An antibody Fv against a TubC docking domain-containing protein

The target was a TubC N-terminal docking domain-containing protein from Burkholderiaceae, and the sequence used may be just one domain of it. The site was mostly helical, with short loops alongside, and mixed hydrophobic side chains with charged ones.

Target sequence: MTPLEIWIECRRSGITLIVDGDRFTWRGPQDAADRLLPAMRANRVALRECARELNGLPIEDGPFLPWGPYMTPELVKQWQRELYDAVTELARLERWPDEFYDHVVLCIERQPLSTLRPDLTHFTERLAAARASIKAENRNEQH

Starting Fv: VH: QVQLKQSGPGLVQPSQSLSITCTVSGFSLFENVVHWVRQSPGKGLEWLGVIFEDDKTKYNTPFTSRLSINKDNSKSQVFFKMNSLQSNDTAIYYCARGPPLEFPAMDYWGQGTLVTVSA VL: DILLTQSPVILSVSPGERVSFSCRASQSIGTNLHWYQQRTNGSPRLLIKYATFLESGIPSRFSGSGSGTDFTLSINSVESEDIADYYCQQGYKFPFTFGAGTKLELK

The two are predicted to dock like this:
């Protein structure tokens, strides 16, 4: 499970993740906590940072984040898929070294949620620029 | 609010080791990479290496045998160590942040550490 | 290694003039070119990333263009605070490399 998936499942199960400086605790139903503790322990540090970013947001129908109206788990996964697709096509067009591509793809699921939508916008613009550059090169070569 | 603060200036004798600590604030080493770059009159800006979020490293080829970059994510510190210094290693050494998806763009830099290797 | 050649070595201009800095790569790097400003006794400062994208907090008088091998940084109306050295850097593949820089000075 990713840190975001663990955070979502905690919220759905009635578990509140509590961040107090470097301390990281939880409160909620014991049966849900017992079920989720293995995943929470395995991802303790990343989950704490995820909770630090997301705590205090309204969750009734999804998190409300300062860069948009509100965020649902489905919307986060949709934006991650769109970002993955944009990164993959850009890497193909620019012939990225494999280690660069592999690293960037790994980061999509681990980056701060606050950067996800700005990054998607930015990579979409980069992809459009790369496509325009290839068209210009092809016209010049036809001379 | 993003800051990288480096340890102070150093005078190093030939064949000794250089150690620099880069202390970061306003961002997490779990989610960002840190580059090391030096600047000298003879060679200008020269990329030395990077440490990634997962502690993997990549070094510029001439330095692979004598450069070691480590970090402590919980202390927000990155440690640069270079062995067997010579006079042509005299330079200003910088640490710089690389954000996760665009890590090659170094968006915030430390203040620099002047390292002088006596002749 | 990818060589970045910057020209000219020195630009001397009057305040309010438009200036352009050239960076040429020894092979195609797509749009993986970044521009930095370094004032006297200062650290490098990222101005433009990925050839054309202005970094947050950088004045709109700065702009970048180009792709492939030929890249340009422009200042549309030079101000006294722009007196600095300007460097290009490729982020296409390891090892990352920098140009030798262009010095901007006022007449």
């Amino acid at each position: 499970m990713t840190p975001l998936e663990i955070w979502i499942e905690c919220r759905r199960s009635g578990i509140t993740l509590i961040v107090d400086g470097d301390r990281f605790t939880w409160r909620g139903p014991q049966d849900a906590a017992d079920r989720l503790l293995p995943a929470m322990r395995a991802n303790r540090v990343a989950l704490r940072e995820c909770a630090r970013e997301l705590n205090g947001l309204p969750i009734e129908d999804g998190p409300f984040l300062p860069w948009g109206p509100y965020m649902t788990p489905e919307l986060v996964k949709q934006w991650q898929r769109e970002l993955y697709d944009a990164v993959t096509e850009l890497a193909r067009l620019e012939r990225w070294p494999d280690e660069f591509y592999d690293h960037v793809v790994l980061c999509i699921e681990r980056q701060p949620l606050s950067t996800l939508r700005p990054d998607l916008t930015h990579f979409t613009e980069r992809l459009a620029a790369a496509r325009a550059s290839i068209k210009a090169e092809n016209r010049n070569e036809q001379h | 609010q993003v800051q990288l603060k480096q340890s102070g200036p150093g005078l190093v004798q030939p064949s000794q080791s250089l150690s620099i600590t880069c202390t970061v604030s306003g961002f997490s080493l779990f989610e960002n990479v840190v580059h090391w770059v030096r600047q000298s009159p003879g060679k200008g800006l020269e990329w030395l290496g990077v440490i990634f979020e997962d502690d993997k490293t990549k070094y510029n080829t001439p330095f692979t045998s004598r450069l070691s970059i480590n970090k402590d994510n919980s202390k927000s510190q990155v440690f640069f160590k270079m062995n067997s210094l010579q006079s042509n290693d005299t330079a200003i050494y910088y640490c710089a942040r690389g954000p996760p998806l665009e890590f090659p763009a170094m968006d915030y830099w430390g203040q620099g550490t002047l390292v002088t290797v006596s002749a | 290694d990818i060589l970045l050649t910057q020209s000219p070595v020195i630009l001397s201009v009057s305040p309010g003039e438009r200036v352009s800095f050239s960076c040429r790569a020894s092979q195609s790097i797509g749009t993986n070119l970044h521009w930095y400003q370094q004032r006297t006794n200062g650290s490098p400062r990222l101005l433009i990333k990925y050839a054309t994208f202005l970094e947050s907090g950088i004045p709109s008088r700065f702009s970048g263009s180009g792709s492939g091998t030929d890249f340009t940084l422009s200042i549309n109306s030079v101000e006294s605070e722009d007196i600095a050295d300007y460097y290009c850097q490729q982020g296409y593949k390891f090892p990352f490399t920098f140009g030798a820089g262009t010095k901007l000075e006022l007449k």

Binder residues are marked HC for the heavy chain or LC for the light, and unmarked residues are the target's. Numbering runs sequentially along each chain, not by an antibody scheme. All structures and binding effects here are model predictions, and experiments might show something different. Each trial was built on the baseline, the best design up to that point, and compared with it.

Trial 1. The variant with LC Gly30 to Leu and LC Tyr50 to Met looked, in the prediction, like a far worse binder than the baseline. LC Gly30, in CDR-L1, had grazed the target's Glu94, while LC Tyr50, in CDR-L2, had rested against Arg126. No reliable complex emerged, so there were no new contacts to read. Methionine may have been a poor replacement for a flat ring beside an arginine.

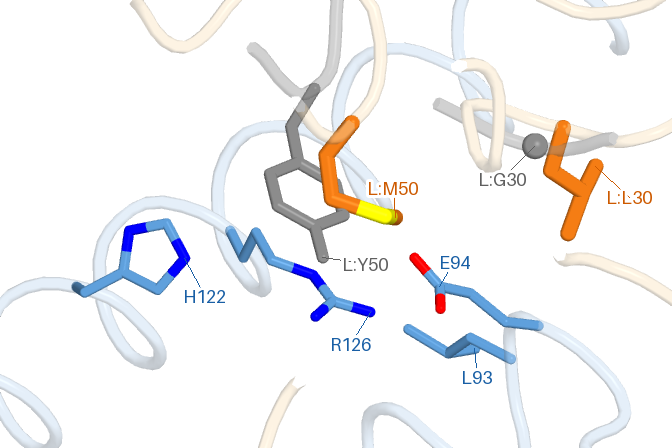
LC Tyr50 to Met and LC Gly30 to Leu near Leu93, Glu94, His122 and Arg126, with old side chains gray, new ones orange and target residues blue. The close-ups each come from a single predicted structure, whose polar contacts are dashed; the text counts only contacts that most of the models share.

Trial 2. As a result of HC Lys58 to Asp and HC Phe103 to His, predicted affinity fell sharply. HC Lys58, in CDR-H2, had formed a salt bridge with Glu99, and HC Phe103, in CDR-H3, had leaned on the target's Phe100 and His103. The variant's position was uncertain. An acid facing an acid could have been responsible, as could a more polar ring in an aromatic cluster.

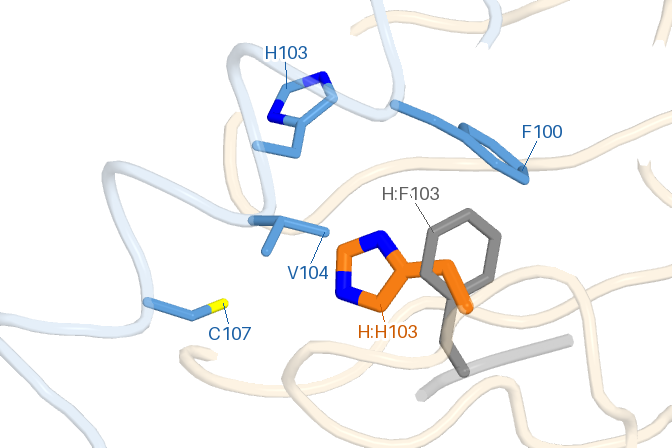
HC Phe103 to His beside the target's Phe100, His103, Val104 and Cys107.

Trial 3. LC Tyr50 to Arg and LC Gly91 to Asp, applied together, yielded a much looser predicted binder. The first put a positive charge where a ring had met Arg126. The second put an acid in CDR-L3, where glycine had brushed the hydrophobic Phe100. Both were plausible mismatches, but no dependable pose was found.

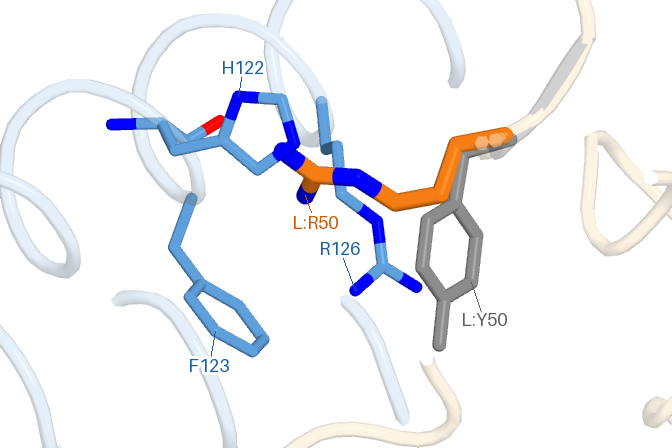
LC Tyr50 to Arg near His122, Phe123 and Arg126, with the variant overlaid on the earlier design's pose.

Trial 4. When HC Phe30 became Leu and LC Tyr50 became Lys, computed binding went far down. HC Phe30, in CDR-H1, had covered Val45, and the lysine again brought a like charge toward Arg126. The variant could not be placed with confidence, so repulsion remained only a possible explanation.

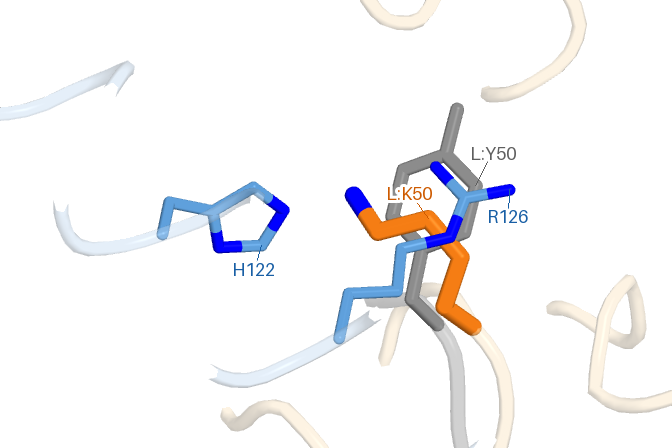
LC Tyr50 to Lys beside His122 and Arg126.

Trial 5. With LC Thr31 to Val and LC Tyr92 to Phe, predicted binding dropped steeply. LC Thr31, in CDR-L1, had hydrogen-bonded to Glu94. LC Tyr92, in CDR-L3, had bonded to the backbone of Glu94 and Arg95 and lain against Arg95. Each substitution kept the shape but removed a hydroxyl, which may be why no convincing complex formed.

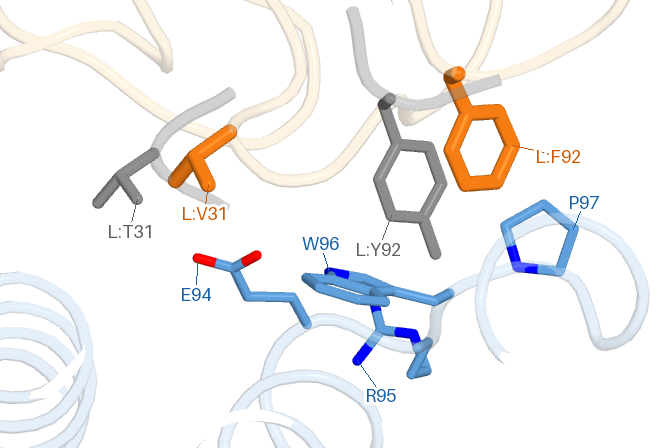
LC Tyr92 to Phe and LC Thr31 to Val near Glu94, Arg95, Trp96 and Pro97.

Trial 6. The variant with LC Tyr92 to Arg and LC Lys93 to Arg looked like a better binder in the model, and it became the baseline. LC Arg92 kept only the hydrogen bond to the Arg95 backbone, a bond that suits arginine's donor groups. LC Lys93 had skimmed Pro97 and Phe100, whereas LC Arg93 made no lasting contact. LC Asn32 also lost its bond to Glu94, and LC Phe94 left Glu99. These contacts did not explain the gain.

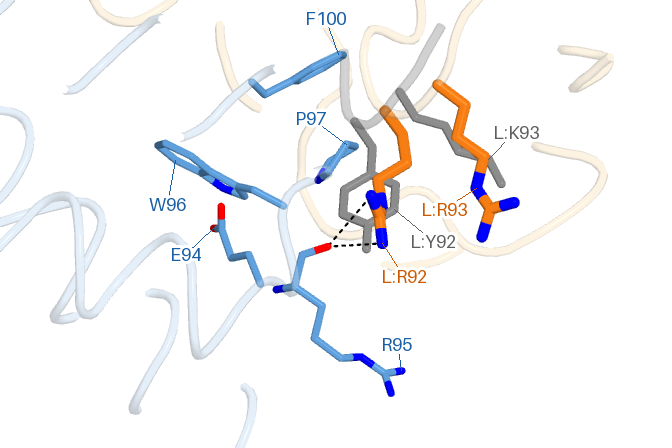
LC Tyr92 to Arg and LC Lys93 to Arg near Glu94, Arg95, Trp96, Pro97 and Phe100.

Trial 7. As a result of HC Ser28 to Val and HC Pro104 to Ile, predicted affinity decreased. In CDR-H1, HC Val28 reached Glu49, where serine had made no stable contact, and HC Ile104 met Phe100 as proline had. Elsewhere, HC Phe103 gained Val104 and LC Phe94 regained Glu99, while LC Lys49 left His122. The contacts gave no clear cause, though losing proline may have loosened CDR-H3.

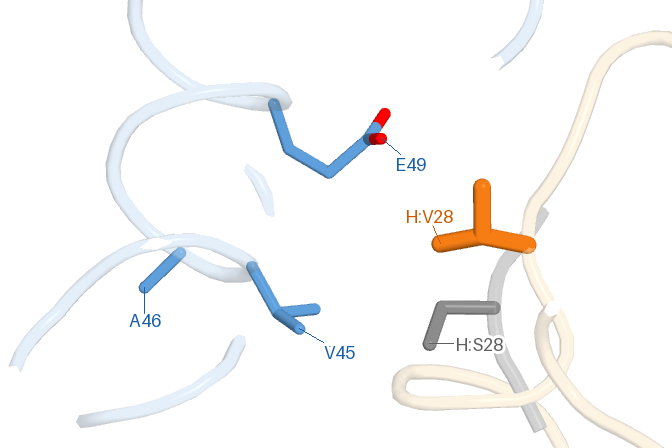
HC Ser28 to Val near Val45, Ala46 and Glu49.

Trial 8. HC Leu101 to Phe and HC Phe103 to Tyr, applied to the baseline, yielded a far weaker modelled binder. HC Leu101, in CDR-H3, had nestled among Leu83, Val104, Cys107, Ile108, Asp119 and Phe123, a largely hydrophobic pocket. A rigid ring may not have fitted there, or the added hydroxyl may have disturbed the contact with Phe100 and His103. No trustworthy pose was available to decide.

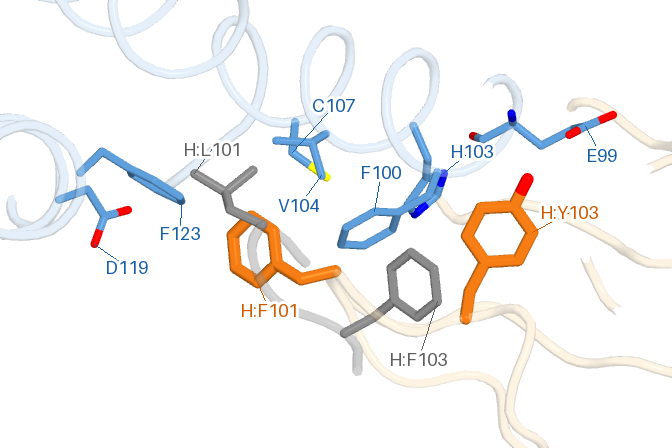
HC Leu101 to Phe and HC Phe103 to Tyr among the target's Glu99, Phe100, His103, Val104, Cys107, Asp119 and Phe123.

Trial 9. When LC Phe94 was changed to Ala, predicted binding went down heavily. This CDR-L3 ring had pressed against Phe100, which alanine could hardly reach. HC Pro104 also left Phe100 and LC Thr31 lost its bond to Glu94, although HC Phe103 picked up Val104. Since this was a lone substitution, it suggested that the ring both covered Phe100 and steadied its neighbors.

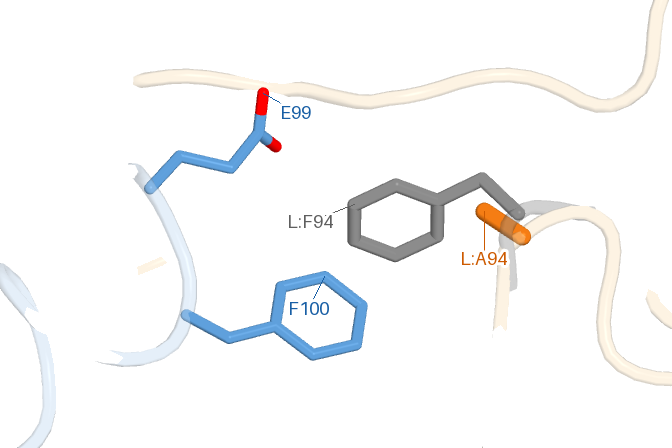
LC Phe94 to Ala beside the target's Glu99 and Phe100.

Trial 10. For LC Tyr50 to Arg with LC Gly91 to Tyr, computed binding was much lower. Arginine again replaced the ring against Arg126, and a bulky side chain may have crowded the space beside Phe100. The pose was unresolved. Every replacement of LC Tyr50 had fared badly, but always in company, so its own share was unknown.

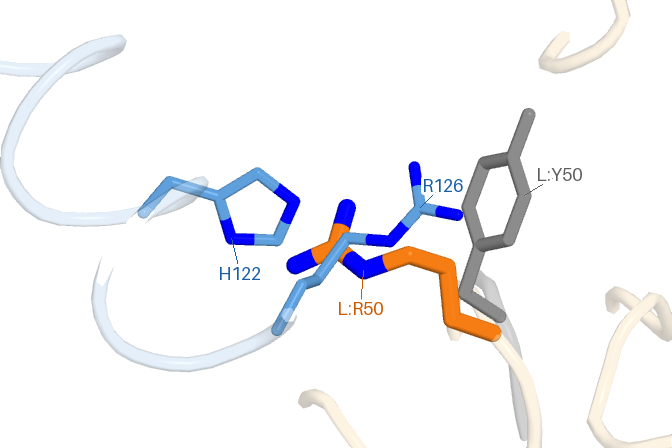
LC Tyr50 to Arg near His122 and Arg126, with the variant superposed on the earlier design's pose.

Trial 11. The variant with LC Thr31 to Lys and LC Lys49 to Leu looked like a much poorer binder in the prediction. LC Thr31 had bonded to Glu94, and the framework residue LC Lys49 had touched His122. Lysine complemented Glu94 in charge, but may have been too long to replace a short hydroxyl side chain. No credible arrangement emerged to test that idea.

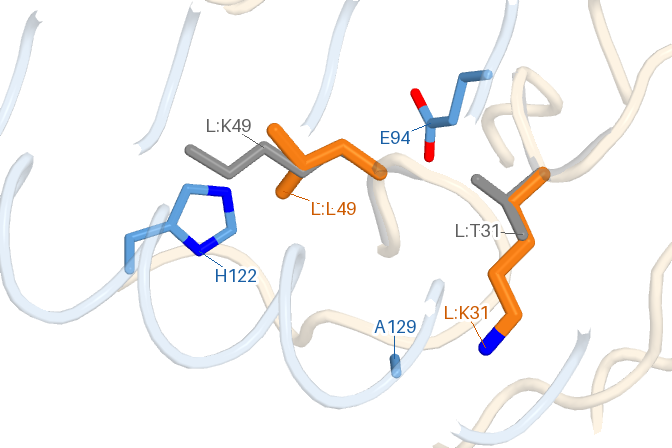
LC Thr31 to Lys and LC Lys49 to Leu near Glu94, His122 and Ala129, with the variant set onto the earlier design's pose.

Trial 12. As a result of HC Phe103 to Tyr and LC Phe53 to Tyr, expected affinity decreased greatly. The HC ring had met Phe100 and His103, and the LC ring, in CDR-L2, had lain across His122, Glu125 and Arg126. The complex could not be modelled reliably. Burying a hydroxyl without a partner is costly, and that may have happened at either position.

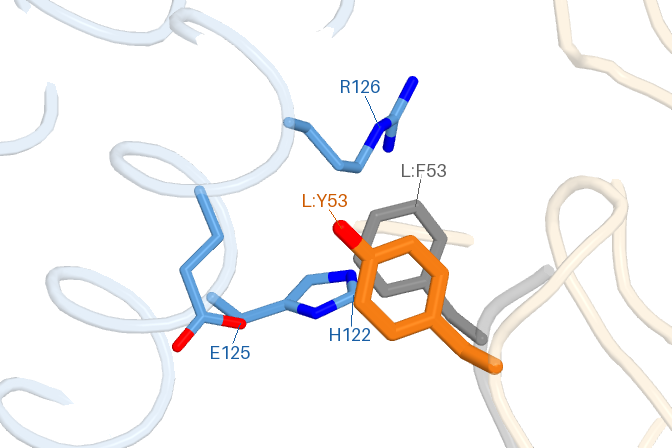
LC Phe53 to Tyr beside His122, Glu125 and Arg126.

Trial 13. HC Pro99 to Arg, applied alone, yielded a much tighter predicted binder, which became the baseline. The CDR-H3 proline had made no persistent contact, whereas arginine formed a salt bridge with Asp119, at the rim of the pocket holding HC Leu101. HC Pro100 also gained Gln111, while HC Pro104 left Phe100. The new charge pair was the likeliest source of the improvement.

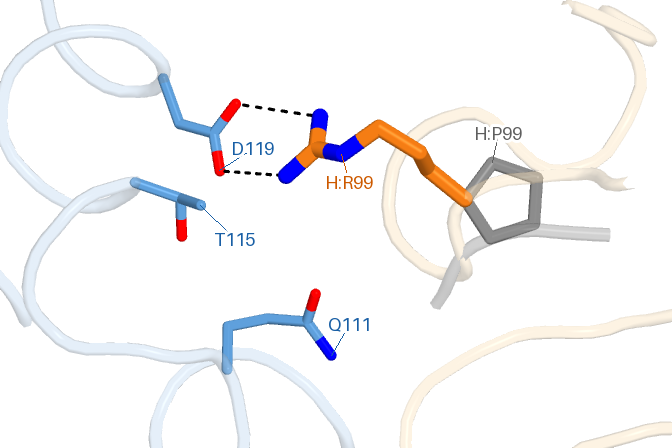
HC Pro99 to Arg near Gln111, Thr115 and Asp119.

Trial 14. When HC Phe52 became Val and LC Lys49 became Pro, modelled binding fell a long way. HC Val52, in CDR-H2, still touched His103, but LC Pro49 lost His122. HC Phe30 and HC Glu31 gained Arg110, and HC Glu102 settled against His122. Meanwhile, the HC Arg99 salt bridge disappeared, as did the contacts of HC Pro100 and HC Leu101 with Gln111. A smaller side chain or a framework proline may have shifted the Fv.

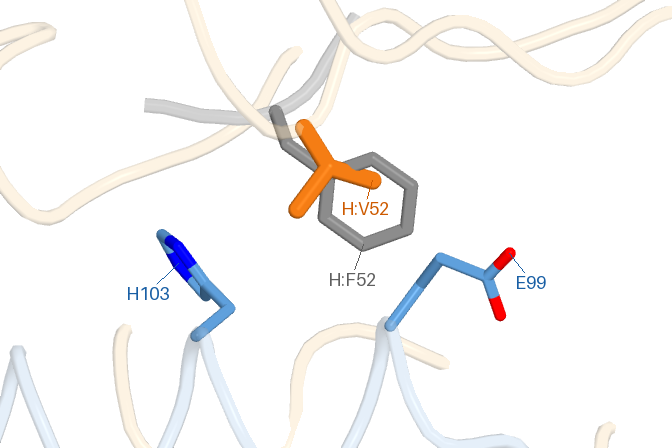
HC Phe52 to Val near the target's Glu99 and His103, with the old binder overlaid on the new pose.

Trial 15. With HC Glu102 to Phe and LC Gly30 to Tyr, predicted binding went up, and both were carried forward. HC Glu102, in CDR-H3, had touched Phe123, hydrogen-bonded to His122 and paired with Arg126. Phenylalanine gave up those polar bonds and lay against Asp119, His122 and Phe123. LC Tyr30 reached Glu94, where glycine no longer had a steady contact. HC Arg99 added packing and a hydrogen bond with Thr115, LC Phe94 regained Glu99, and LC Lys49 left His122. Broader packing perhaps outweighed the lost bonds, though neither substitution could be credited alone.

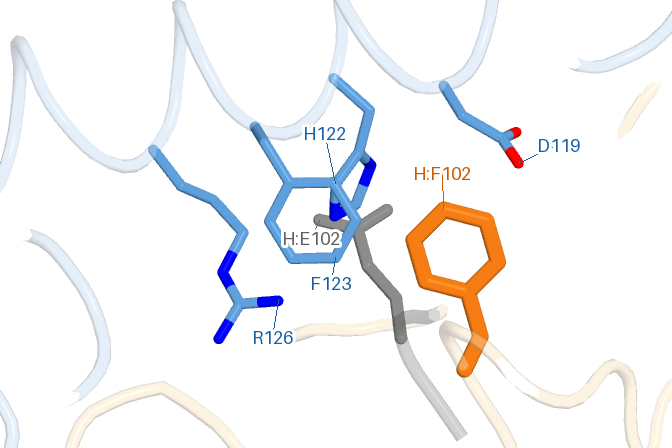
HC Glu102 to Phe among Asp119, His122, Phe123 and Arg126.

Trial 16. The HC Leu101 to Pro variant looked like a worse binder than the baseline in the model. Of leucine's partners in the pocket, proline retained only Phe123. HC Arg99 also lost its hydrogen bond to Thr115, and HC Phe103 left the target's His103. Proline was probably too short to fill the pocket and may have reshaped the loop.

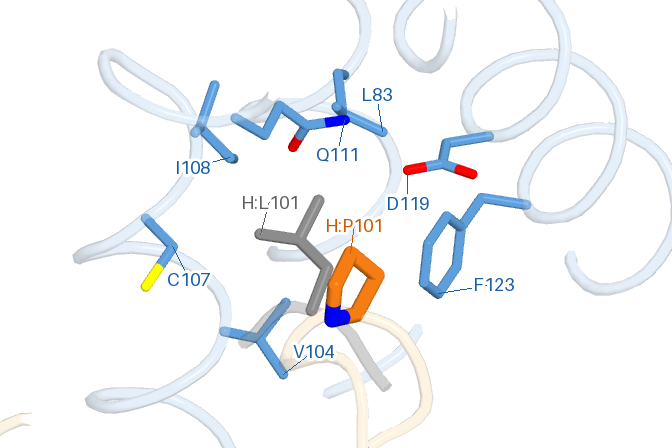
HC Leu101 to Pro among Leu83, Val104, Cys107, Ile108, Gln111, Asp119 and Phe123.

The best design overall came from trial 15 and carried HC Arg99, HC Phe102, LC Tyr30, LC Arg92 and LC Arg93. It was predicted to bind far better than the starting Fv, with a confidently modelled interface.

Final Fv: VH: QVQLKQSGPGLVQPSQSLSITCTVSGFSLFENVVHWVRQSPGKGLEWLGVIFEDDKTKYNTPFTSRLSINKDNSKSQVFFKMNSLQSNDTAIYYCARGRPLFFPAMDYWGQGTLVTVSA VL: DILLTQSPVILSVSPGERVSFSCRASQSIYTNLHWYQQRTNGSPRLLIKYATFLESGIPSRFSGSGSGTDFTLSINSVESEDIADYYCQQGRRFPFTFGAGTKLELK

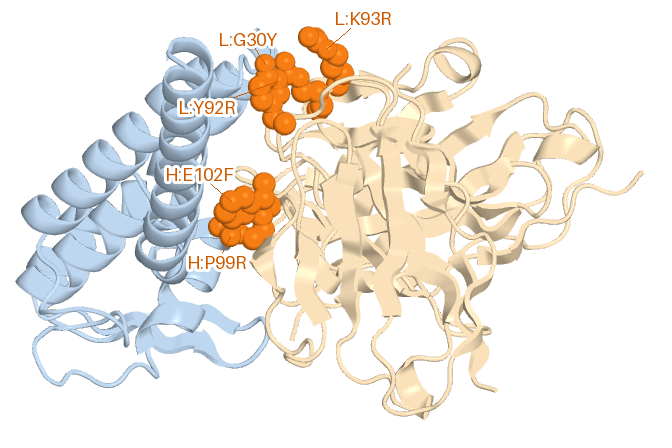
The whole final complex, with the target pale blue, the binder pale orange and side chains that differ from the start as orange spheres.

So what did this target want? The predictions favored an interface centered on CDR-H3, with leucine at HC 101 filling the hydrophobic pocket and arginine at HC 99 reaching Asp119 and Thr115. They also favored a ring at LC 94 against the target's Phe100. Those preferences rested on single substitutions.

Paired substitutions gave softer support for phenylalanine at HC 102 and HC 103, and for rings at HC 52, LC 50 and LC 53, facing His103, His122 and Arg126. Along Glu94 and Arg95, the best design used hydrogen-bond donors at LC 31 and LC 92, with tyrosine at LC 30.

The predictions argued most directly against shrinking HC Leu101 or LC Phe94. More tentatively, they disfavored like charges opposite Arg126 or Glu99, a bigger ring in the leucine pocket, polar rings at HC 103, charge or bulk at LC 91, and proline at LC 49.